How does a binder grip a surface that is mostly charged and polar? On this DUF2795 domain-containing protein from unclassified Candidatus Melainabacteria, the site spans a loop and neighboring helices, where lysines and acidic residues mix with a few hydrophobic side chains. Water already satisfies the polar groups, so a binder has to replace the hydrogen bonds it displaces while keeping like charges apart.

The target sequence is: MGERGPLPGHAYGAAAVASIFKNADFPMSKDDIMQKYGDREIEYTKGNPVKVKDVLSNIPSETFNSPADLEHAFHEKLS

The starting binder is a nanobody (VHH): EVQLLESGGGLVQAGDSLRLSCAASGRTDSINVMGWFRQAPGKEREFVAAITWNAGSTYYADSVKGRFTISRDNAKNTVYLQMNSLKPEDTAIYYCAASTQLLGPRGLREGNFDYWGQGTQVTVSS

A model of the two together, with the target as the first chain:
């Protein structure tokens, strides 16, 4: 059975974060994320794609232990 | 709460350069994006350039790409707009603006900026 979610090509919120980081192995350091993903844009909020580095650069966490930790950072910065 | 003070405007000739400065004071720790808008006589205020505060991502209106450069000095809470190859069409009041929201390129609209300077006049004669 296939997953159900937003229309094709229109992932937002947690789904947008999951899509970008689908191949990432957690835990990851913030430095690793910034190096590998910093210039990627994530449309966490519809209409406002932002770069990963702009979301994470001023967050105090140095390590992210799960995709949920990373999504939490996006939620705090963008909601 | 946040006060923005522009400087550097003036009268120049076409082809000249000019550098605008905008110093932020007050609760500057709340700023995520700073930028410049401009308004020519009889026209709507339009986006010119923006820079994100911590990571330094820059965005430009198509009409100024390659000629204008936005930069920041976080130690001074100041952004700069270096304007090269100025044209008469660049004549406008230039406003410094700051947002407490993190904005990407599609969010750089005047309604998303919370703080505004009083503006500085740039006049480019032919």
């Amino acid at each position: 059975m296939g997953e159900r979610g937003p229309l094709p090509g229109h992932a937002y919120g947690a789904a947008a974060v999951a899509s970008i980081f689908k191949n990432a192995d957690f835990p990851m350091s913030k430095d690793d994320i910034m190096q590998k993903y910093g210039d990627r844009e994530i449309e966490y909020t519809k209409g406002n794609p932002v770069k990963v580095k702009d979301v994470l650069s001023n967050i105090p966490s140095e390590t992210f232990n799960s995709p949920a930790d990373l999504e939490h950072a996006f939620h705090e910065k963008l909601s | 709460e946040v006060q923005l003070l522009e400087s550097g405007g003036g009268l120049v000739q076409a082809g000249d350069s000019l550098r605008l400065s905008c110093a932020a004071s007050g609760r500057t720790d709340s700023i995520n994006v700073m930028g410049w808008f401009r308004q020519a006589p009889g026209k709507e205020r339009e986006f010119v350039a923006a820079i994100t505060w911590n990571a330094g991502s820059t965005y430009y209106a198509d009409s100024v790409k390659g000629r204008f450069t936005i930069s920041r000095d976080n130690a001074k809470n100041t952004v700069y707009l270096q304007m090269n190859s100025l044209k008469p069409e660049d004549t406008a009041i230039y406003y410094c603006a700051a947002s407490t929201q993190l904005l990407g390129p599609r969010g750089l609209r005047e309604g998303n900026f919370d703080y505004w300077g009083q503006g500085t006049q740039v006049t480019v004669s032919s």

Numbering runs sequentially along each chain and follows no antibody scheme. All structures and outcomes here are computed predictions, with nothing measured in a laboratory. Each trial mutates the best design so far, called the reference, and is compared with it.

What happens with Asn32Glu/Asn54Leu? In the binder's CDR1 loop, Asn32 hydrogen-bonds to target Lys77, while in CDR2, Asn54 rests against target Asn58.

Result: The pair is computed to be about neutral and is not kept. Glu32 forms a salt bridge with Lys77, Leu54 touches target Ser57 and Asn58, and binder Leu102 gains contact with target Val50. These contacts may add little, or the two mutations may offset each other.

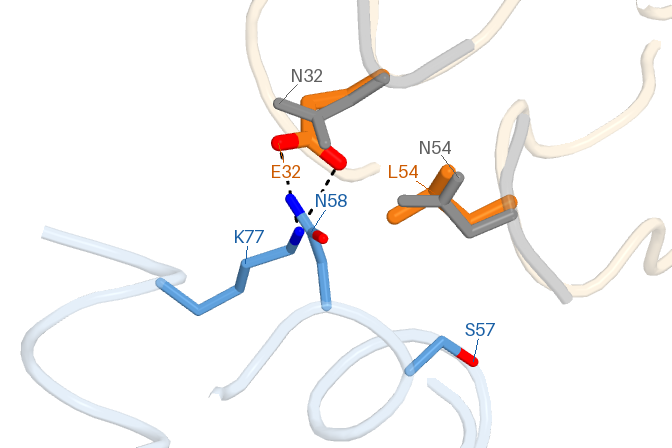
Asn32Glu/Asn54Leu near target Ser57, Asn58 and Lys77, with old side chains gray, new ones orange and target residues blue. Dashes in these pictures mark polar contacts in a single prediction; the text goes by what most predictions agree on, which may be fewer bonds.

How does Leu102Lys fare? This CDR3 leucine lies against target Asp54, Val55, Lys77 and Leu78, and its backbone hydrogen-bonds to target Asn48.

Result: It is computed to be strongly unfavorable, and the binder can no longer be placed reliably. Burying a charge beside Val55 and Leu78, close to Lys77, is probably costly.

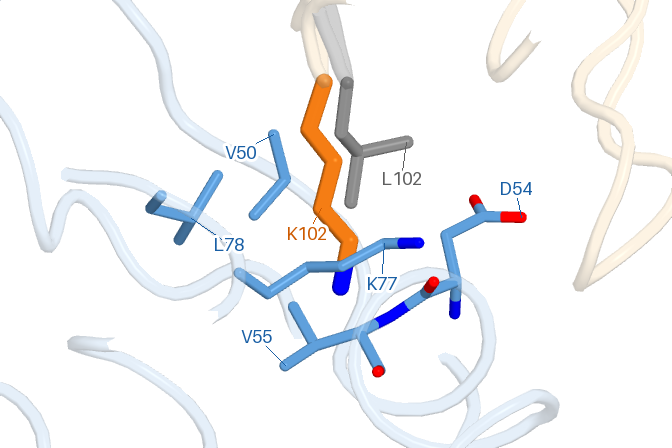
Leu102Lys laid onto the earlier design's pose, among target Val50, Asp54, Val55, Lys77 and Leu78.

What does Tyr59Phe do? It removes the hydroxyl from a CDR2 tyrosine that only grazes target Lys51 and Asp54.

Result: The mutation is computed to be unfavorable, leaving the arrangement of the complex uncertain. The tyrosine's faint contacts do not explain the loss.

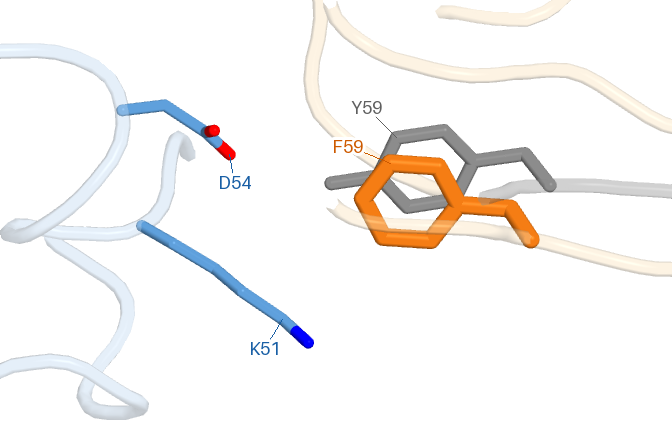
Tyr59Phe beside target Lys51 and Asp54.

What about Ser57Asp? The binder's Ser57, in CDR2, hydrogen-bonds to target Asp54.

Result: Aspartate is computed to be highly unfavorable, and no dependable model of the complex emerges. The likely cause is that a hydrogen-bond donor gives way to a negative charge facing another.

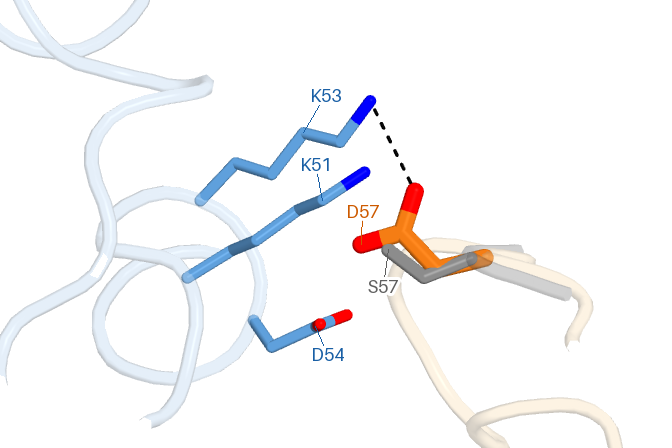
Ser57Asp with target Lys51, Lys53 and Asp54.

What follows from Pro105Arg? The CDR3 proline makes only glancing contact with target Glu41 and Pro49.

Result: Computed to be favorable, this design becomes the reference. Arg105 merely brushes Pro49, so direct contacts do not account for the gain. Longer-range attraction to the target's glutamates, or a less constrained backbone, may contribute.

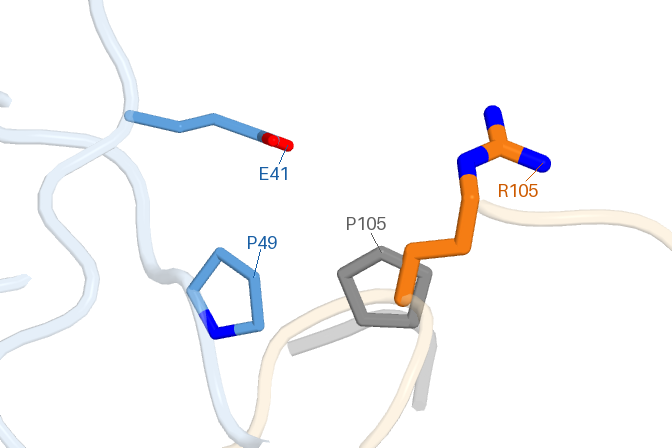
Pro105Arg near target Glu41 and Pro49.

How does the interface respond to Gly107Arg? This CDR3 glycine scarcely reaches target Gly47 and Asn48.

Result: The change is computed to be favorable and joins Arg105 in the reference. Arg107 lies along Gly47 and Asn48 and hydrogen-bonds to the backbone of target Lys46, while binder Leu102 picks up target Val50. The long side chain plausibly anchors CDR3 by donating to an exposed backbone carbonyl.

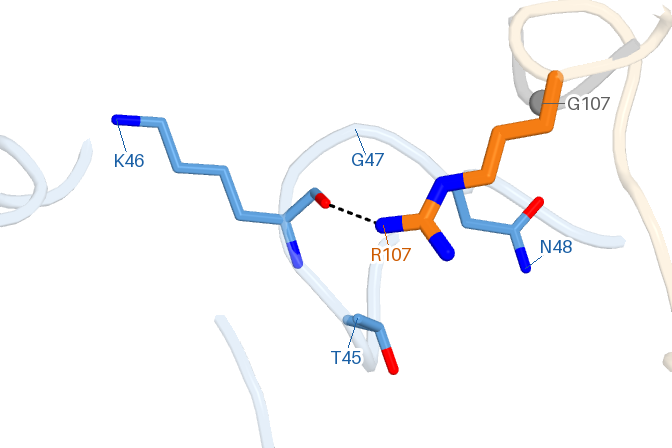
Gly107Arg alongside target Thr45, Lys46, Gly47 and Asn48.

What is the effect of Ser57Asn? An uncharged amide replaces the CDR2 hydroxyl that bonds to target Asp54.

Result: Asparagine is computed to be unfavorable, although it hydrogen-bonds to and presses against both target Lys53 and Asp54. Taken with the aspartate trial, this suggests that the position prefers a small side chain and that negative charge adds a further penalty.

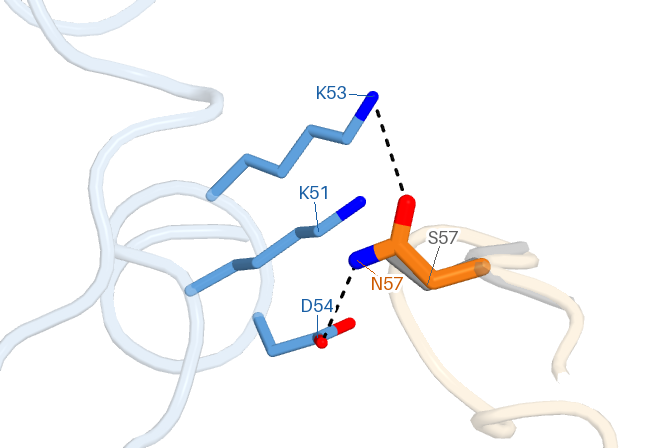
Ser57Asn with target Lys51, Lys53 and Asp54.

What comes of Arg106Leu? In CDR3, Arg106 forms a salt bridge with target Glu43 and leans on target Pro49.

Result: The swap is computed to be roughly neutral, so the reference stands. Leu106 still touches Pro49, but the salt bridge goes, as does the contact of binder Leu102 with target Val50. The ion pair may barely repay the cost of shedding its water.

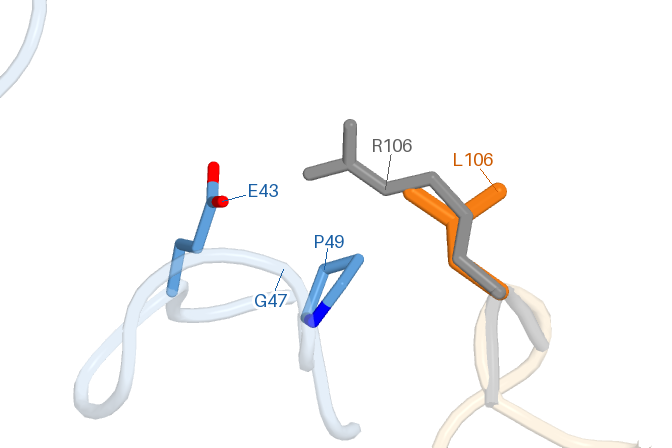
Arg106Leu near target Glu43, Gly47 and Pro49.

How does Arg107Tyr compare? The CDR3 arginine bonds to the backbone of target Lys46 and covers target Gly47 and Asn48.

Result: Tyrosine is computed to be strongly unfavorable. It still covers Gly47 and Asn48 but makes no bond to Lys46. Arginine's flexible reach and hydrogen bonding seem to suit this loop much better than a rigid ring does.

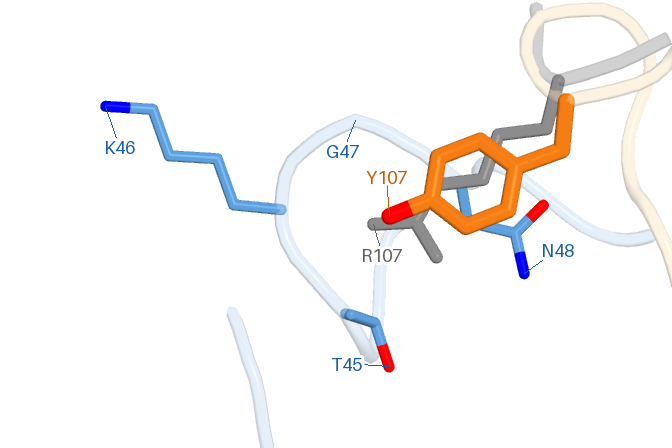
Arg107Tyr alongside target Thr45, Lys46, Gly47 and Asn48.

What does the pair Ala55Phe/Gly104Ala do? Ala55 in CDR2 sits against target Lys53 and Asp54, and Gly104 in CDR3 bonds through its backbone to target Asn48.

Result: Together they are computed to be very unfavorable, with no trustworthy placement of the binder. Either larger side chain could crowd the interface, and this trial cannot separate their effects.

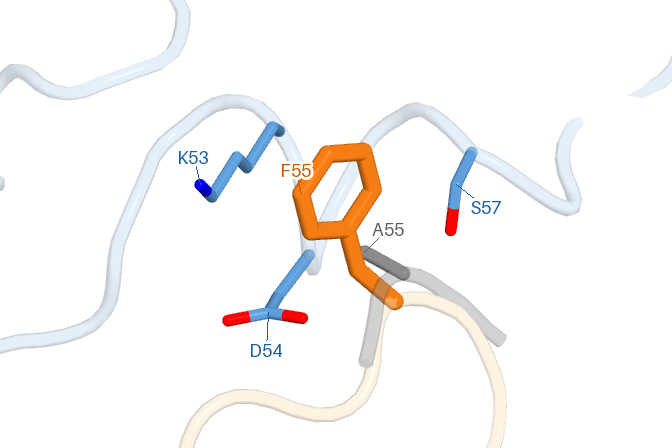
Ala55Phe, one mutation of the pair, near target Lys53, Asp54 and Ser57.

What happens with Tyr59Lys? It puts a positive charge where the CDR2 tyrosine lightly touches target Lys51 and Asp54.

Result: Lysine is computed to be unfavorable and holds no consistent contact with the target. Since phenylalanine also falls short, the whole phenol group may matter, perhaps by supporting the shape of CDR2.

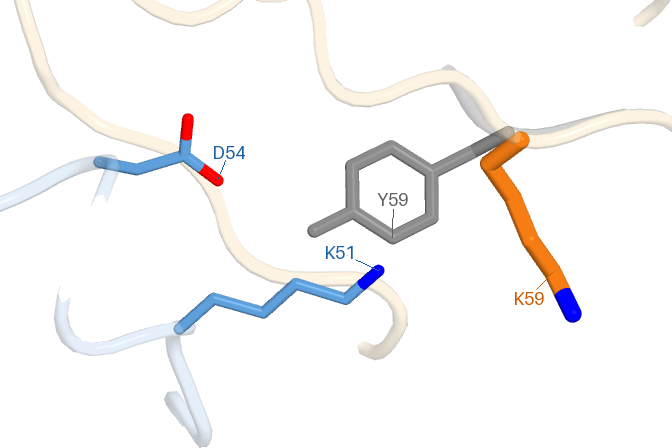
Tyr59Lys beside target Lys51 and Asp54.

How does Gly104Thr fare? It adds a branched, polar side chain where the CDR3 backbone bonds to target Asn48.

Result: The mutation is computed to be strongly unfavorable. Thr104 keeps that bond, adds hydrogen bonds to Asn48 and the target's Pro49 backbone, and touches Pro49 and Val50. Binder Arg105 also settles on Pro49, but Arg106 loses target Glu43 and Pro49, and Arg107 loses target Gly47. Making room for threonine apparently disturbs the rest of the loop.

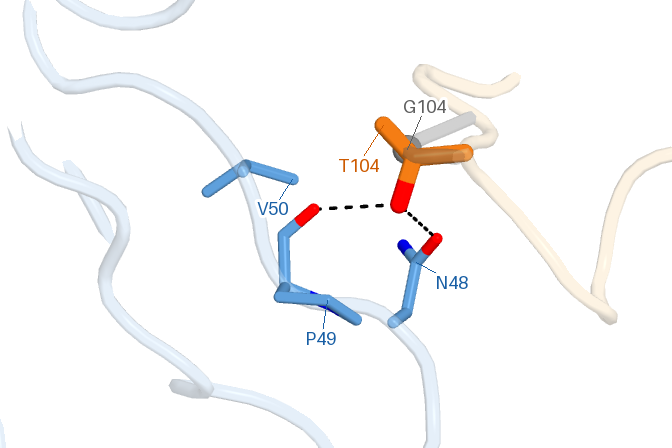
Gly104Thr with target Asn48, Pro49 and Val50.

What about Arg106Gly? This removes the CDR3 side chain that pairs with target Glu43 and rests on target Pro49.

Result: The effect is computed to be about neutral, and arginine stays. Gly106 only skims target Gly47 and Pro49. Binder Arg105 gains a backbone-to-backbone hydrogen bond with Pro49, while Arg107 loses its packing against Gly47. As with leucine, the salt bridge looks dispensable.

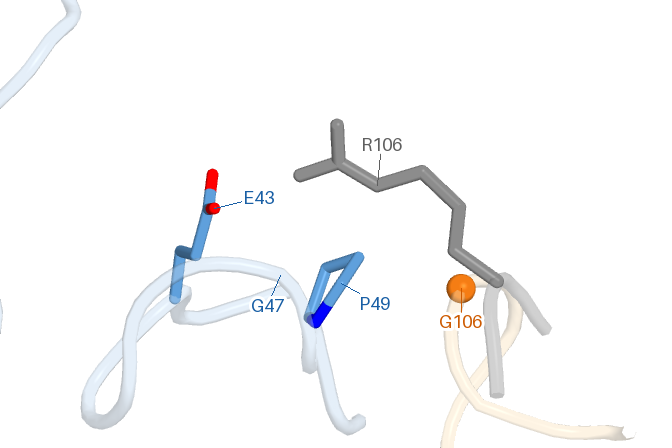
Arg106Gly near target Glu43, Gly47 and Pro49.

What follows from Gly104Asp? A carboxylate arrives at the CDR3 position whose backbone bonds to target Asn48.

Result: This is computed to be highly unfavorable, and the binding geometry becomes uncertain. Because uncharged threonine also does badly, limited space or a need for glycine's backbone freedom is a likelier explanation than charge alone.

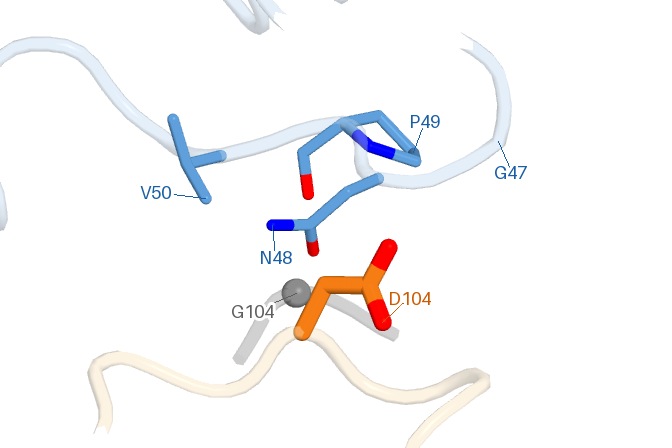
Gly104Asp with target Gly47, Asn48, Pro49 and Val50.

What comes of Trp53Val/Asn54His? Both positions are in CDR2, where Trp53 has no persistent target contact and Asn54 lies against target Asn58.

Result: The pair is computed to be favorable, and both mutations enter the reference. His54 touches Asn58 and also hydrogen-bonds to it, Val53 makes no lasting target contact, and binder Leu102 loses target Val50. The new bond may help, as may removing the bulky tryptophan, but neither mutation is tested alone.

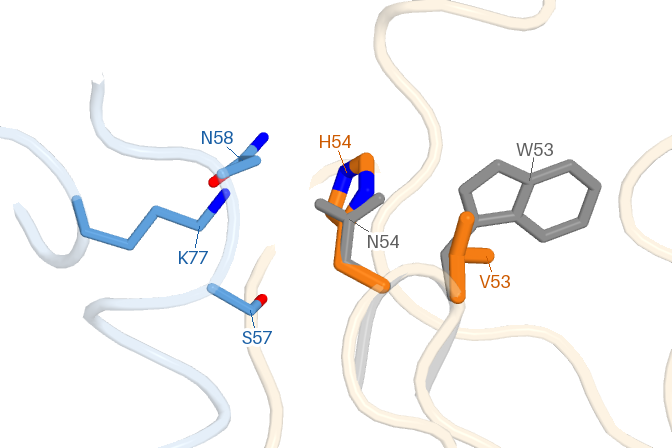
Trp53Val/Asn54His with target Ser57, Asn58 and Lys77.

How does Arg106Leu behave in this updated reference? The CDR3 arginine still pairs with target Glu43 and contacts target Pro49.

Result: Again it is computed to be essentially neutral and is not carried forward. Leu106 retains only the Pro49 contact, reinforcing the inference that this salt bridge contributes little.

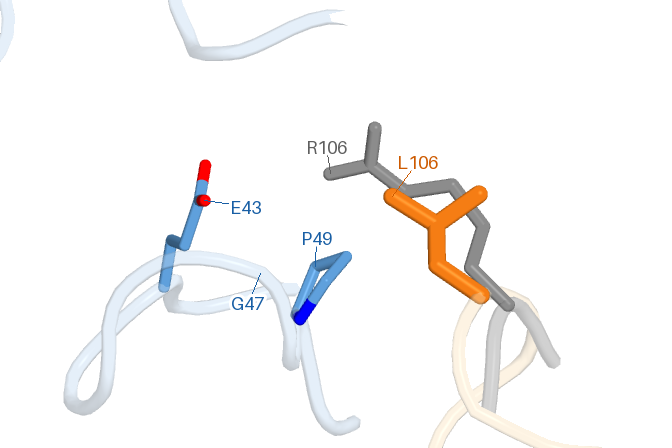
Arg106Leu beside target Glu43, Gly47 and Pro49.

What does Arg105Thr do? In the current reference, this CDR3 arginine lies against target Glu41 and forms a salt bridge with it.

Result: Threonine is computed to be unfavorable, making only marginal contact with Glu41 and target Pro49. Arginine outperforms both proline and threonine, which points to its length and charge, although the salt bridge is absent from the model in which Arg105 first appears.

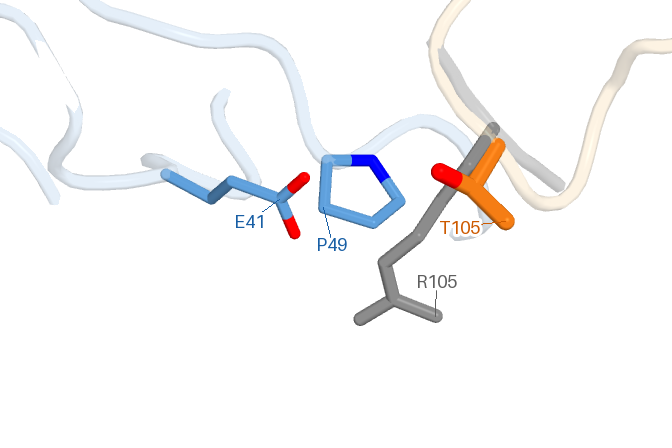
Arg105Thr near target Glu41 and Pro49.

What is the effect of Ala55Val? The CDR2 alanine sets its methyl group against target Lys53 and Asp54.

Result: The substitution is computed to be unfavorable. Val55 touches the same residues, so the contacts give no clear reason, though a branched side chain may fit less comfortably. That would agree with the earlier pair containing Ala55Phe.

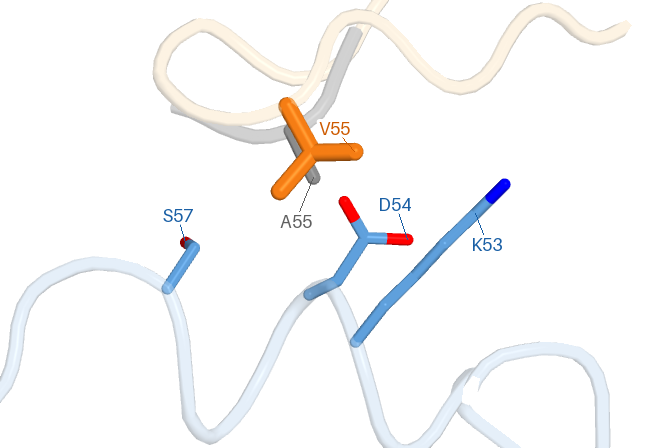
Ala55Val near target Lys53, Asp54 and Ser57.

How does Leu102Phe compare? The CDR3 leucine nestles among target Asp54, Val55, Lys77 and Leu78, with its backbone bonded to target Asn48.

Result: Phenylalanine is computed to be unfavorable. It preserves those contacts and reaches target Asn58, but binder Asn32 loses its hydrogen bond to Lys77. The ring is probably too large to fit without shifting its neighbors.

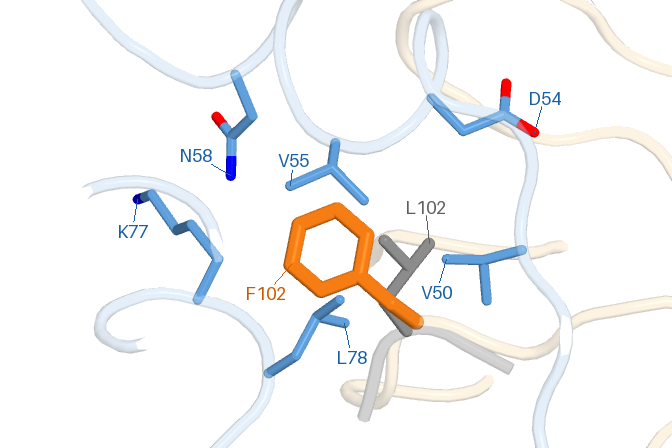
Leu102Phe among target Val50, Asp54, Val55, Asn58, Lys77 and Leu78.

The best design overall carries Trp53Val/Asn54His/Pro105Arg/Gly107Arg. It is computed to be far more favorable than the start, and its interface is predicted with confidence.

Its sequence is: EVQLLESGGGLVQAGDSLRLSCAASGRTDSINVMGWFRQAPGKEREFVAAITVHAGSTYYADSVKGRFTISRDNAKNTVYLQMNSLKPEDTAIYYCAASTQLLGRRRLREGNFDYWGQGTQVTVSS

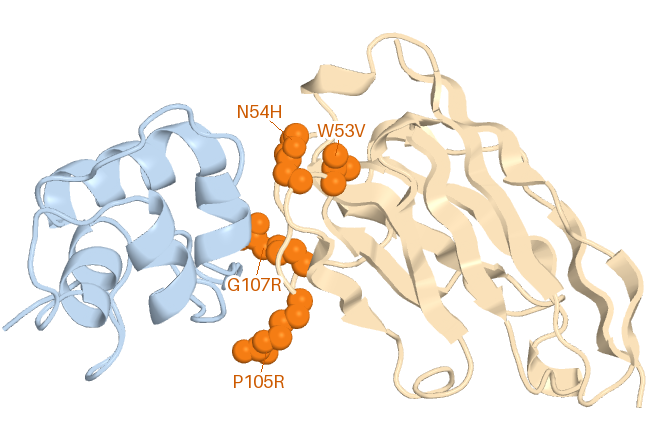
The whole final complex, with the target pale blue, the binder pale orange and side chains that differ from the start as orange spheres.

Against this target, the predictions favor a CDR3 with leucine at 102 for the hydrophobic patch at target Val55 and Leu78, and glycine at 104, both bonding through their backbones to target Asn48. They favor arginine at 105, within reach of target Glu41, and at 107, where the final model shows hydrogen bonds to the backbone of target Lys46 and Gly47. Binder position 106 is permissive, accepting leucine or glycine despite the loss of a salt bridge.

In CDR2, the predictions favor small residues around target Asp54: alanine at 55 and serine at 57. They also favor keeping binder Tyr59 and adopting Val53 and His54 together, with the histidine bonding to target Asn58. Binder Thr52 and Asn32 supply hydrogen bonds to target Asp54 and Lys77 respectively, though no trial isolates their value.

The binder changes predicted to be worth avoiding are lysine or phenylalanine at 102 or 59, a side chain at 104, threonine at 105, tyrosine at 107, and extra bulk at 55 or 57, especially an acid at 57. Several variants gain contacts yet fare worse, so the predictions favor side chains that fit the available space and leave neighboring hydrogen bonds intact.